Mutating a minibinder against sirohydrochlorin ferrochelatase

The starting design was a 76-residue minibinder modeled against sirohydrochlorin ferrochelatase from rosids, possibly a single domain of the enzyme.

Target: MAQPSIRDAFGSCVQQGANRVIVSPFFLFPRRHWHQDIPSLTAEAAKEHPRVSYIITAPLGLHDLLVDVVDDRIQHCLSHVAGDADECAVCVGTSKCRLY

Starting design: GPPPKFGLPIAIFKYERDGDENVYVIIVVAYPVPDDDDDDDDDAEAARALAAAVLHLIVEKLTKNKRFTPVAVLSP

Backbone model:
């Protein structure tokens, strides 16, 4: 079975009628080759579809919003343990969110 | 050495926004694959499986957001 590729995904978007394709890399710790590989693969894919524009976003990386996510997880669990909130969606049904 | 071992789990969404454009988003989950001569393929298989699992979880979350309509999930 062939590996998934940006070329095939880009072509699928165009087949669906895309005027613009946004490539969003989801990784926290990009190596140098990954910084170059996704732009290069996207540019190669886009050559076949010159009327379609594209954007490559910054990778997820250690985005400042991740700090807020960590804080949100902590605040929610603390509230639940204190009896001030229900379990979060991740913990519901597991009984894992408690003082040990 | 052998060619780089990497998988690119990919999901495609139609992205809804004001302005009436046909905007599509390609989510690419890249996982690190060691370049060294690690003889144990189990580590590469585990990394690939983790990346695919991460992609499916991302798809589940994004599908709950009305800006994202799932089109396809391409996983190795």
């Amino acid at each position: 079975m062939a590996q998934p590729s940006i070329r095939d995904a880009f072509g699928s978007c165009v087949q669906q009628g895309a005027n613009r394709v946004i490539v969003s890399p989801f990784f926290l710790f990009p190596r140098r080759h990954w910084h170059q590989d996704i732009p290069s693969l996207t540019a190669e894919a886009a050559k076949e579809h010159p009327r379609v524009s594209y954007i490559i976003t910054a990778p997820l990386g250690l985005h400042d919003l991740l700090v807020d996510v960590v804080d949100d997880r902590i605040q929610h669990c603390l509230s639940h343990v204190a009896g001030d909130a229900d379990e979060c969606a991740v913990c519901v049904g597991t009984s894992k969110c408690r003082l040990y | 050495g052998p060619p780089p071992k990497f998988g690119l789990p990919i999901a495609i969404f139609k992205y809804e926004r004001d302005g009436d454009e046909n905007v599509y988003v390609i989510i690419v989950v890249a996982y690190p694959v060691p370049d060294d001569d690690d003889d144990d393929d189990d580590d590469a298989e585990a990394a690939r499986a983790l990346a695919a699992a991460v992609l499916h979880l991302i798809v589940e979350k994004l599908t709950k957001n009305k800006r994202f309509t799932p089109v396809a999930v391409l996983s190795p």

The binder laid its second strand alongside the target strand running from Arg20 to Phe27, pairing backbone to backbone. Binder Ile10, Ile12, Tyr24 and Ile26 covered the neighboring target helix around Ala9 and Cys13. Binder Val29, Val54 and Ile58 met target Phe26, while binder Phe6, Leu8 and Ala30 reached target Trp34. All structures and binding effects here were computed, and none was tested by experiment. Each step mutated the working design, the best binder up to that point, and was compared with it.

1. E21I/N22F/I26E caused a large predicted loss and was discarded. No reliable pose emerged. Originally, binder Glu21 formed a salt bridge with target Arg20, binder Asn22 hydrogen-bonded to the target Gly17 backbone, and binder Ile26 nestled among target Ala9, Phe10, Cys13, Val21 and Val23. Burying a charge in that nonpolar patch was probably costly, though the mutations were not separated.

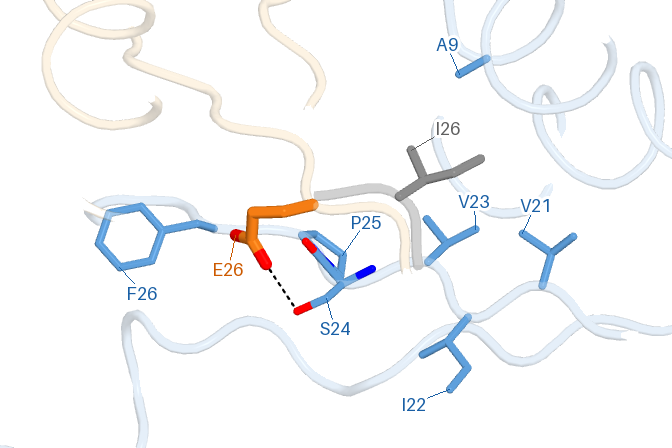
I26E with target Ala9 and Val21 through Phe26, showing the old side chain in gray, the new one in orange and target residues in blue. Only one of the repeated predictions is pictured each time, with dashes for its possible hydrogen bonds; only those that persist from model to model count as bonds in the text.

2. Y31V left predicted affinity about the same and was not kept. Binder Tyr31, on the second strand, had only grazed target Trp34, and valine found no lasting contact. Binder Ala30 also left Trp34, but the tyrosine ring apparently contributed little in this design.

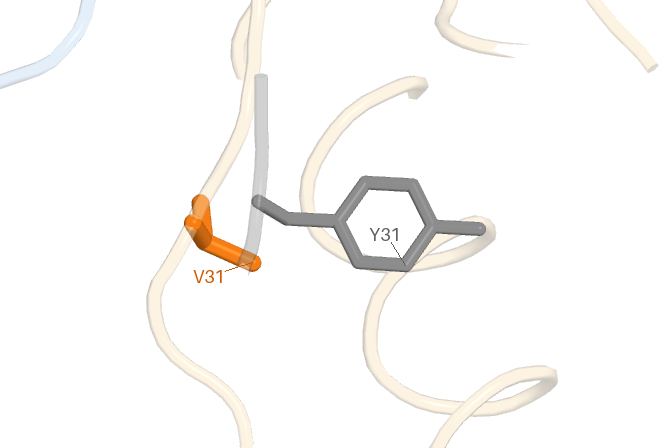
Y31V, with no target residue near enough to draw.

3. E21P/V25I/I27P was predicted to weaken binding and was dropped. Binder Pro21 gave up the salt bridge to target Arg20, Ile25 lay against target Ile22 as valine had, and Pro27 met target Phe26. Binder Ile10 and Ala30 lost target Ile6 and Trp34, respectively. Proline lacks a backbone NH and may have disturbed the pairing strand.

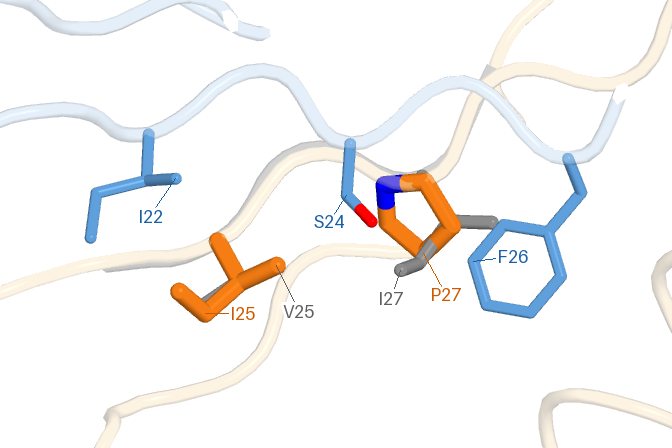
V25I and I27P with target Ile22, Ser24 and Phe26.

4. V25N/A30P/Y31N made no appreciable difference to predicted binding and was set aside. Binder Asn25 traded packing on target Ile22 for hydrogen bonds to its backbone and to target Ser24. Binder Pro30 retained alanine's contacts with target Phe27 and Trp34, and Asn31 only brushed Trp34. The new polar bonds may simply have offset the lost packing.

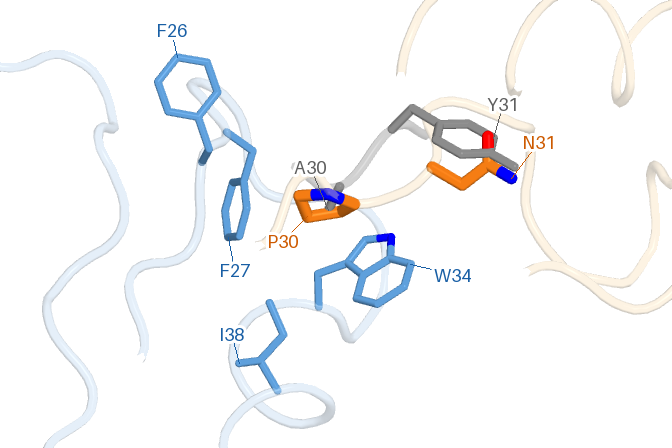
A30P and Y31N with target Phe26, Phe27, Trp34 and Ile38.

5. I58Y was expected to hurt and was rejected. On the binder's helix, Ile58 had rested against target Phe26, whereas tyrosine met target Leu60 instead. Binder Leu74 also lost target Ala9. The bulkier ring probably could not occupy isoleucine's place.

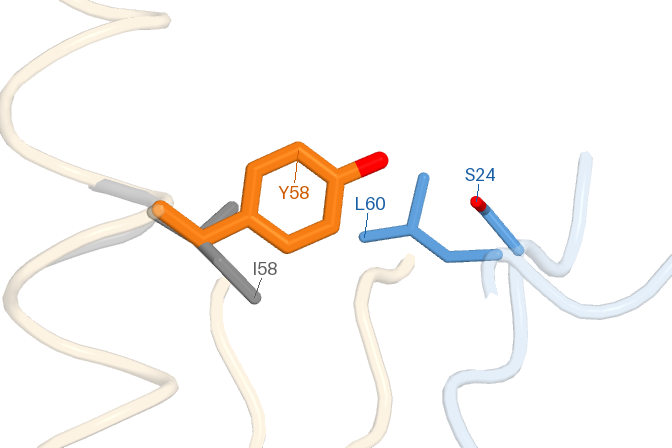
I58Y with target Ser24 and Leu60, the old binder overlaid on the new pose.

6. With F6H/L8F/I27A, predicted affinity fell, and the working design stood. Both binder loop positions left target Trp34: His6 skimmed target Gln3 and Pro4, and Phe8 moved to target Leu41. Binder Ala27 met target Phe26, but binder Val29 and Val54 lost it. New packing by binder Val28 and Val54 apparently did not compensate for uncovering those aromatic rings.

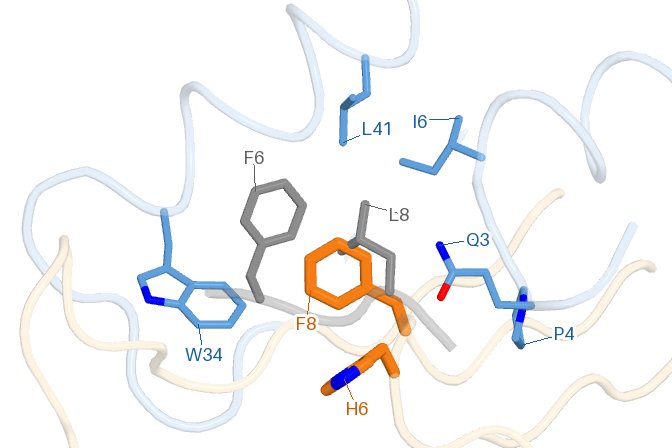
L8F and F6H with target Gln3, Pro4, Ile6, Trp34 and Leu41.

7. N22W/V29H/V54M was expected to reduce affinity and was not retained. The complex could not be modeled with confidence. Tryptophan may have crowded the loop where binder Asn22 met target Gly17 and Ala18, or replacing both valines may have spoiled the fit around target Phe26.

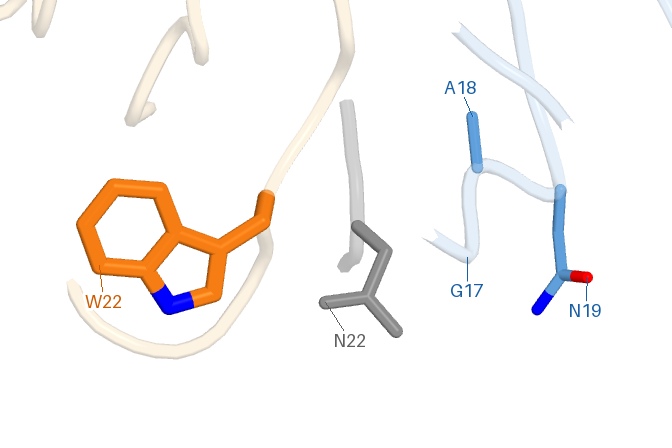
N22W with target Gly17, Ala18 and Asn19.

8. I10Q/V29A/L74F was roughly neutral for predicted affinity and was not adopted. Binder Gln10 exchanged broad packing at the start of the target helix for a hydrogen bond to target Gln3, and binder Ala29 scarcely reached target Phe26. The pose shifted, with binder Phe74 moving from leucine's site on target Pro4 and Ala9 to Met1, Gln3 and Pro4. These N-terminal contacts may have balanced the losses.

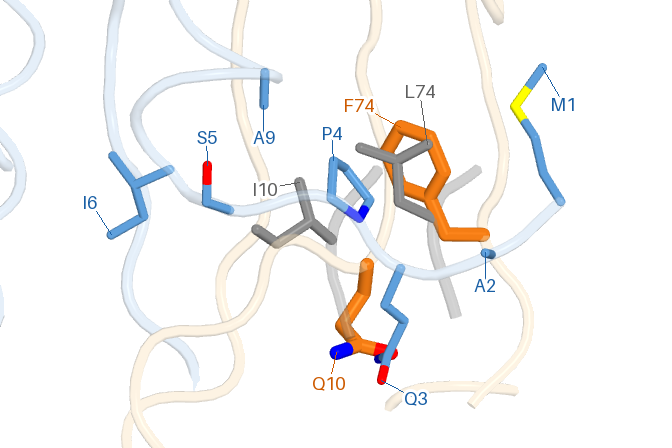
I10Q and L74F with target Met1 through Ile6 and Ala9.

9. I27Q was predicted to strengthen binding and entered the working design. Binder Ile27 had made only glancing contact with target Ser24 and Phe26. Glutamine lay against Ser24 and hydrogen-bonded to both its side chain and backbone, suggesting that an amide suited this polar spot on the strand. Binder Phe6 also gained target Leu41. The improvement came despite losing binder Glu21's salt bridge and binder Val25's contact with target Ile22.

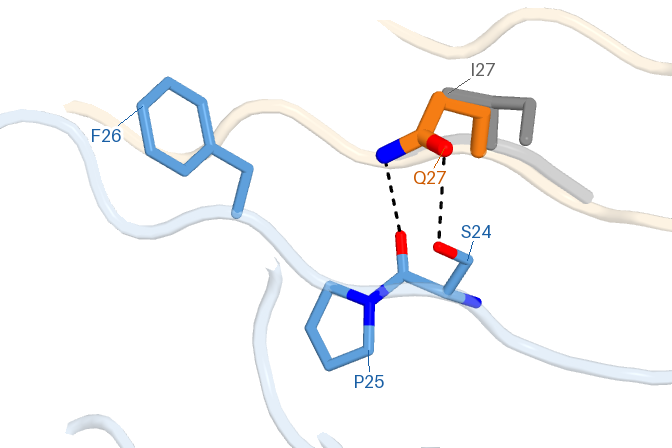
I27Q with target Ser24, Pro25 and Phe26.

10. V28L/V29T/S75D gave a predicted loss and was discarded. Binder Leu28 kept its backbone pairing and added contacts with target Ile6, Val23 and Ile38. However, binder Thr29 largely withdrew from target Phe26, Asp75 lost serine's light touch on target Pro4, and binder Ala30 lost its backbone bonds to target Phe26 and Leu28. The extra bulk may have pried the strands apart.

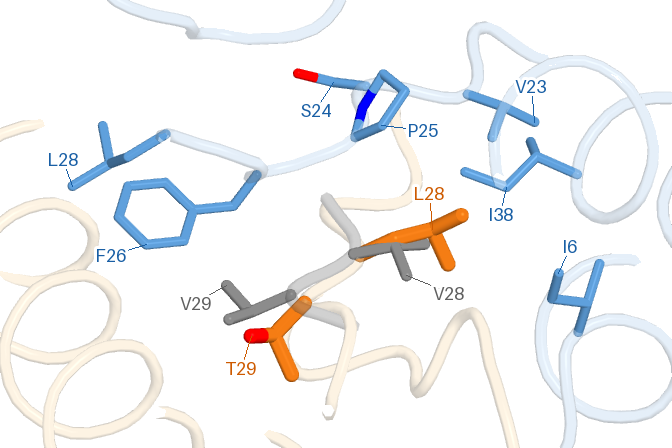
V28L and V29T with target Ile6, Val23 through Phe26, Leu28 and Ile38.

11. Predicted affinity rose with A30V/E45R/P70L, and all three mutations were carried forward. Binder Val30 preserved alanine's backbone bonds and its packing on target Phe27 and Trp34. Binder Leu8 gained target Ser5, and binder Val28 gained target Pro25. Valine favors strands and may have steadied this one. Binder positions 45 and 70 had no persistent target contact before or after, but their contribution could not be excluded.

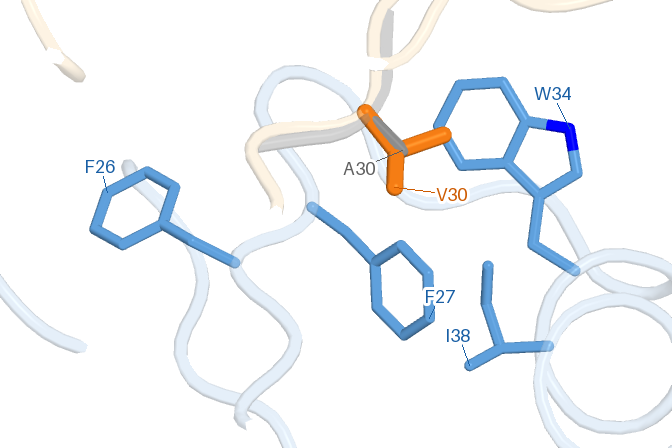
A30V with target Phe26, Phe27, Trp34 and Ile38.

12. P4K/D39E/L57S was expected to hurt, so it was dropped. None of these binder positions engaged the target steadily in either form, and the only contact lost was binder Leu8 with target Ser5. The contacts explained little, although serine might have destabilized the binder's helix.

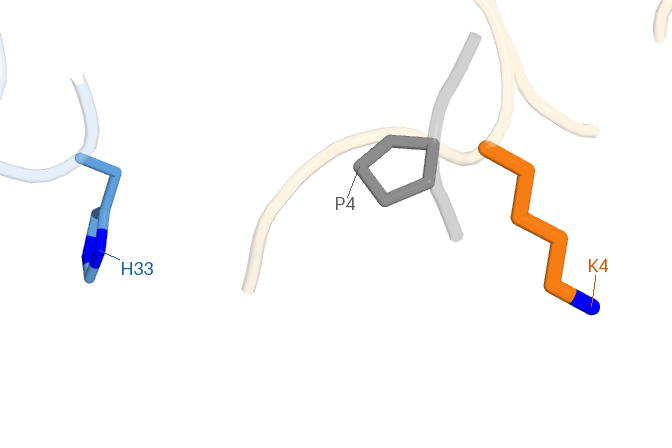
P4K with target His33.

13. P9N had little effect on predicted binding and was not kept. Binder Pro9 had been a marginal loop contact with target Pro4, and asparagine had no stable partner. Binder Ile58 picked up target Leu60 without evident benefit.

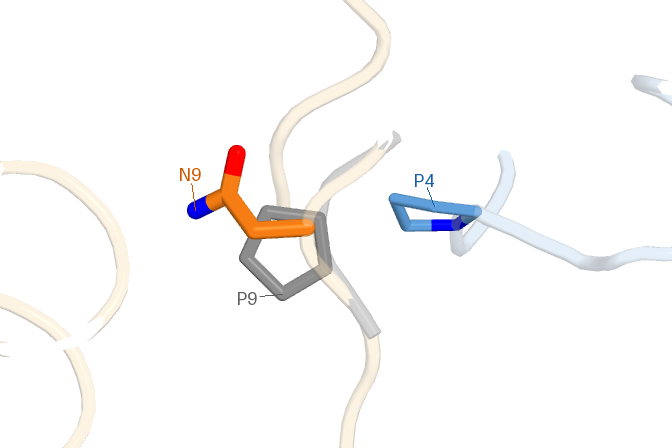
P9N with target Pro4.

14. D20T/Y24Q/Q27H was expected to reduce affinity sharply and was rejected. Binder Thr20 lost the salt bridge that Asp20 had by then formed with target Arg20. Binder Gln24 retained target Cys13 and Ala18 but lost tyrosine's packing and hydrogen bond at target Gln16. Binder His27 still hydrogen-bonded to target Ser24, so the other two mutations seemed likelier causes. Binder Val30 and Leu50 also lost contacts with target Leu28.

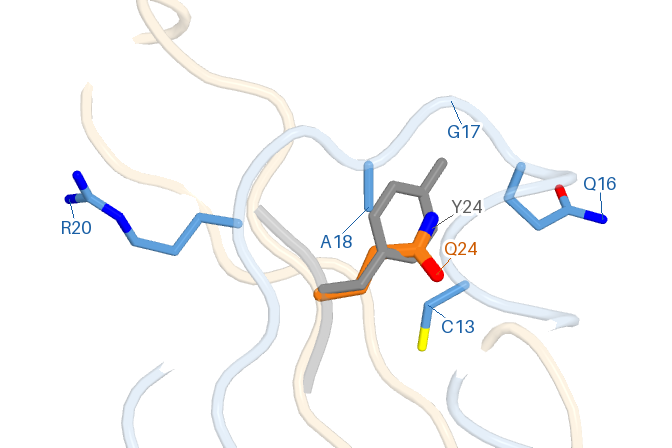
Y24Q with target Cys13, Gln16, Gly17, Ala18 and Arg20.

15. N22D was predicted to weaken binding and was set aside. In the binder loop, aspartate preserved the backbone pairing and gained a hydrogen bond to target Asn19, but lost asparagine's contact with target Gly17. Binder Leu8 left target Ser5, while binder Arg17 moved away from the like-charged target Arg20. A neutral amide may fit here better than a charge that is costly to strip of water.

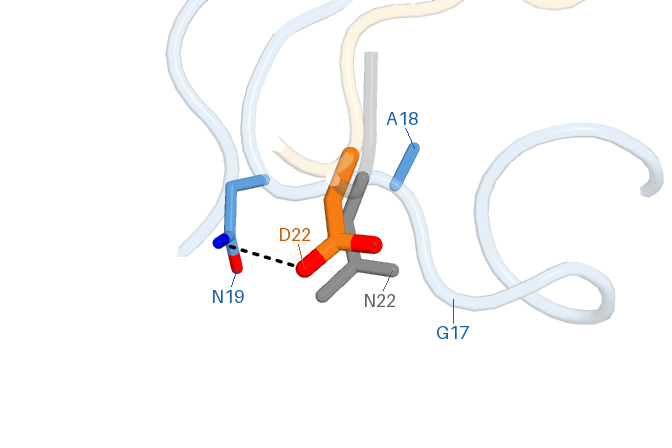
N22D with target Gly17, Ala18 and Asn19.

16. I10V/I12V/I58G brought a large predicted loss and was not adopted. Binder Val10 kept target Ser5 but lost Pro4, Ile6 and Ala9, whereas Val12 still covered target Ala9 and Cys13. Binder Gly58 no longer reached target Phe26, and binder Phe6 lost target Trp34. Shrinking these side chains probably loosened the packing, and glycine may also have weakened the helix.

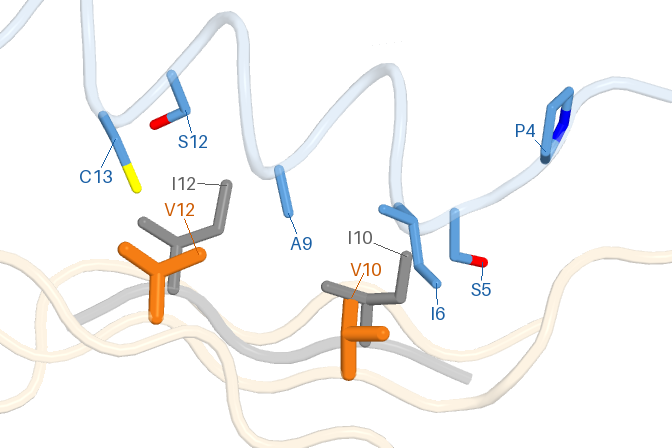
I10V and I12V with target Pro4, Ser5, Ile6, Ala9, Ser12 and Cys13.

17. With Y31F, predicted affinity fell steeply, and tyrosine stayed. Binder Tyr31 now rested on target Leu28, unlike in steps 2 and 4, when replacing it had been tolerated. Phenylalanine held no steady contact, and binder Phe6, Leu8 and Ile10 lost target Trp34, Ser5 and Pro4, respectively. No hydrogen bond from the tyrosine hydroxyl to the target was seen, so the size of the effect remained unexplained.

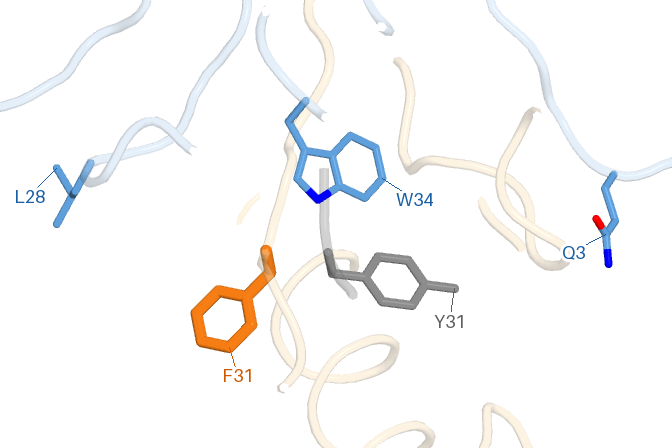
Y31F with target Gln3, Leu28 and Trp34.

18. P32R/L50M/P76K was expected to hurt and was discarded. Binder Arg32 kept target Trp34 but lost proline's contact with target Phe29 and approached target Arg31, probably causing repulsion. Binder Met50 kept Phe29 but lost target Leu28, and binder Lys76 met target Met1 in place of Pro4.

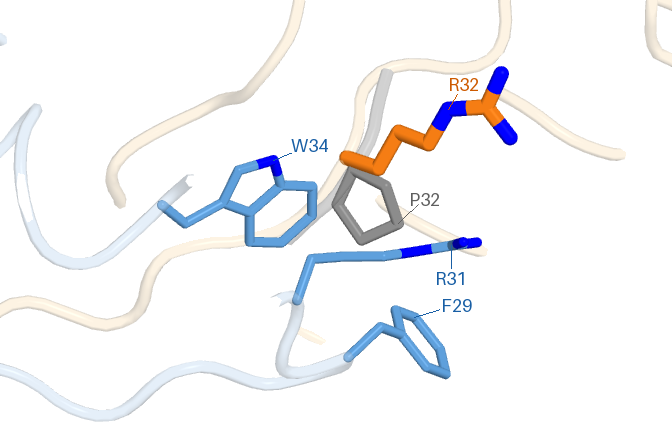
P32R with target Phe29, Arg31 and Trp34.

The best design overall carried I27Q/A30V/E45R/P70L, from steps 9 and 11. Its interface was modeled with confidence, and its predicted affinity was far above that of the starting design.

Final design: GPPPKFGLPIAIFKYERDGDENVYVIQVVVYPVPDDDDDDDDDARAARALAAAVLHLIVEKLTKNKRFTLVAVLSP

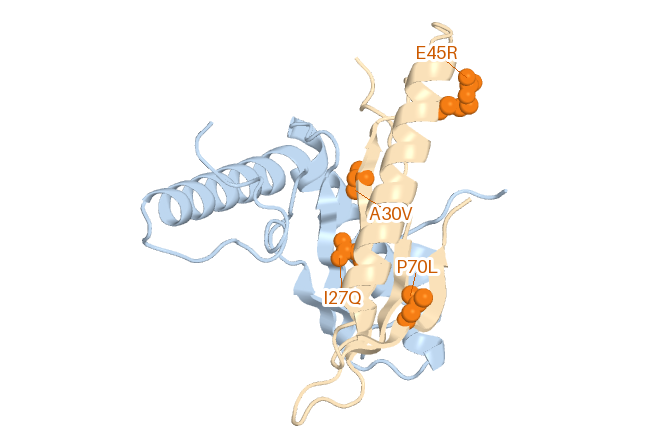
The final complex, with the target in pale blue, the binder in pale orange and side chains that differ from the start as orange spheres.

For this target, the predictions favored unbroken strand pairing through binder positions 22, 24, 26, 28 and 30, flanked by well-fitted nonpolar side chains. Binder Ile10, Ile12, Tyr24 and Ile26 covered the target helix, binder Val29, Val54 and Ile58 surrounded target Phe26, and binder Phe6, Val30 and Pro32 met target Trp34. Polar residues suited particular sites: binder Gln27 at target Ser24, the only gain traced to a single mutation, binder Asn22 at target Gly17, and probably binder Asp20 at target Arg20. Single mutations argued against aspartate at binder position 22, tyrosine at 58 and, once Tyr31 rested on target Leu28, phenylalanine at 31. With less certainty, combined mutations argued against a charge at 26, proline at 27, extra bulk at 28, arginine at 32, losing the ring at 24, and shrinking 10 and 58 together.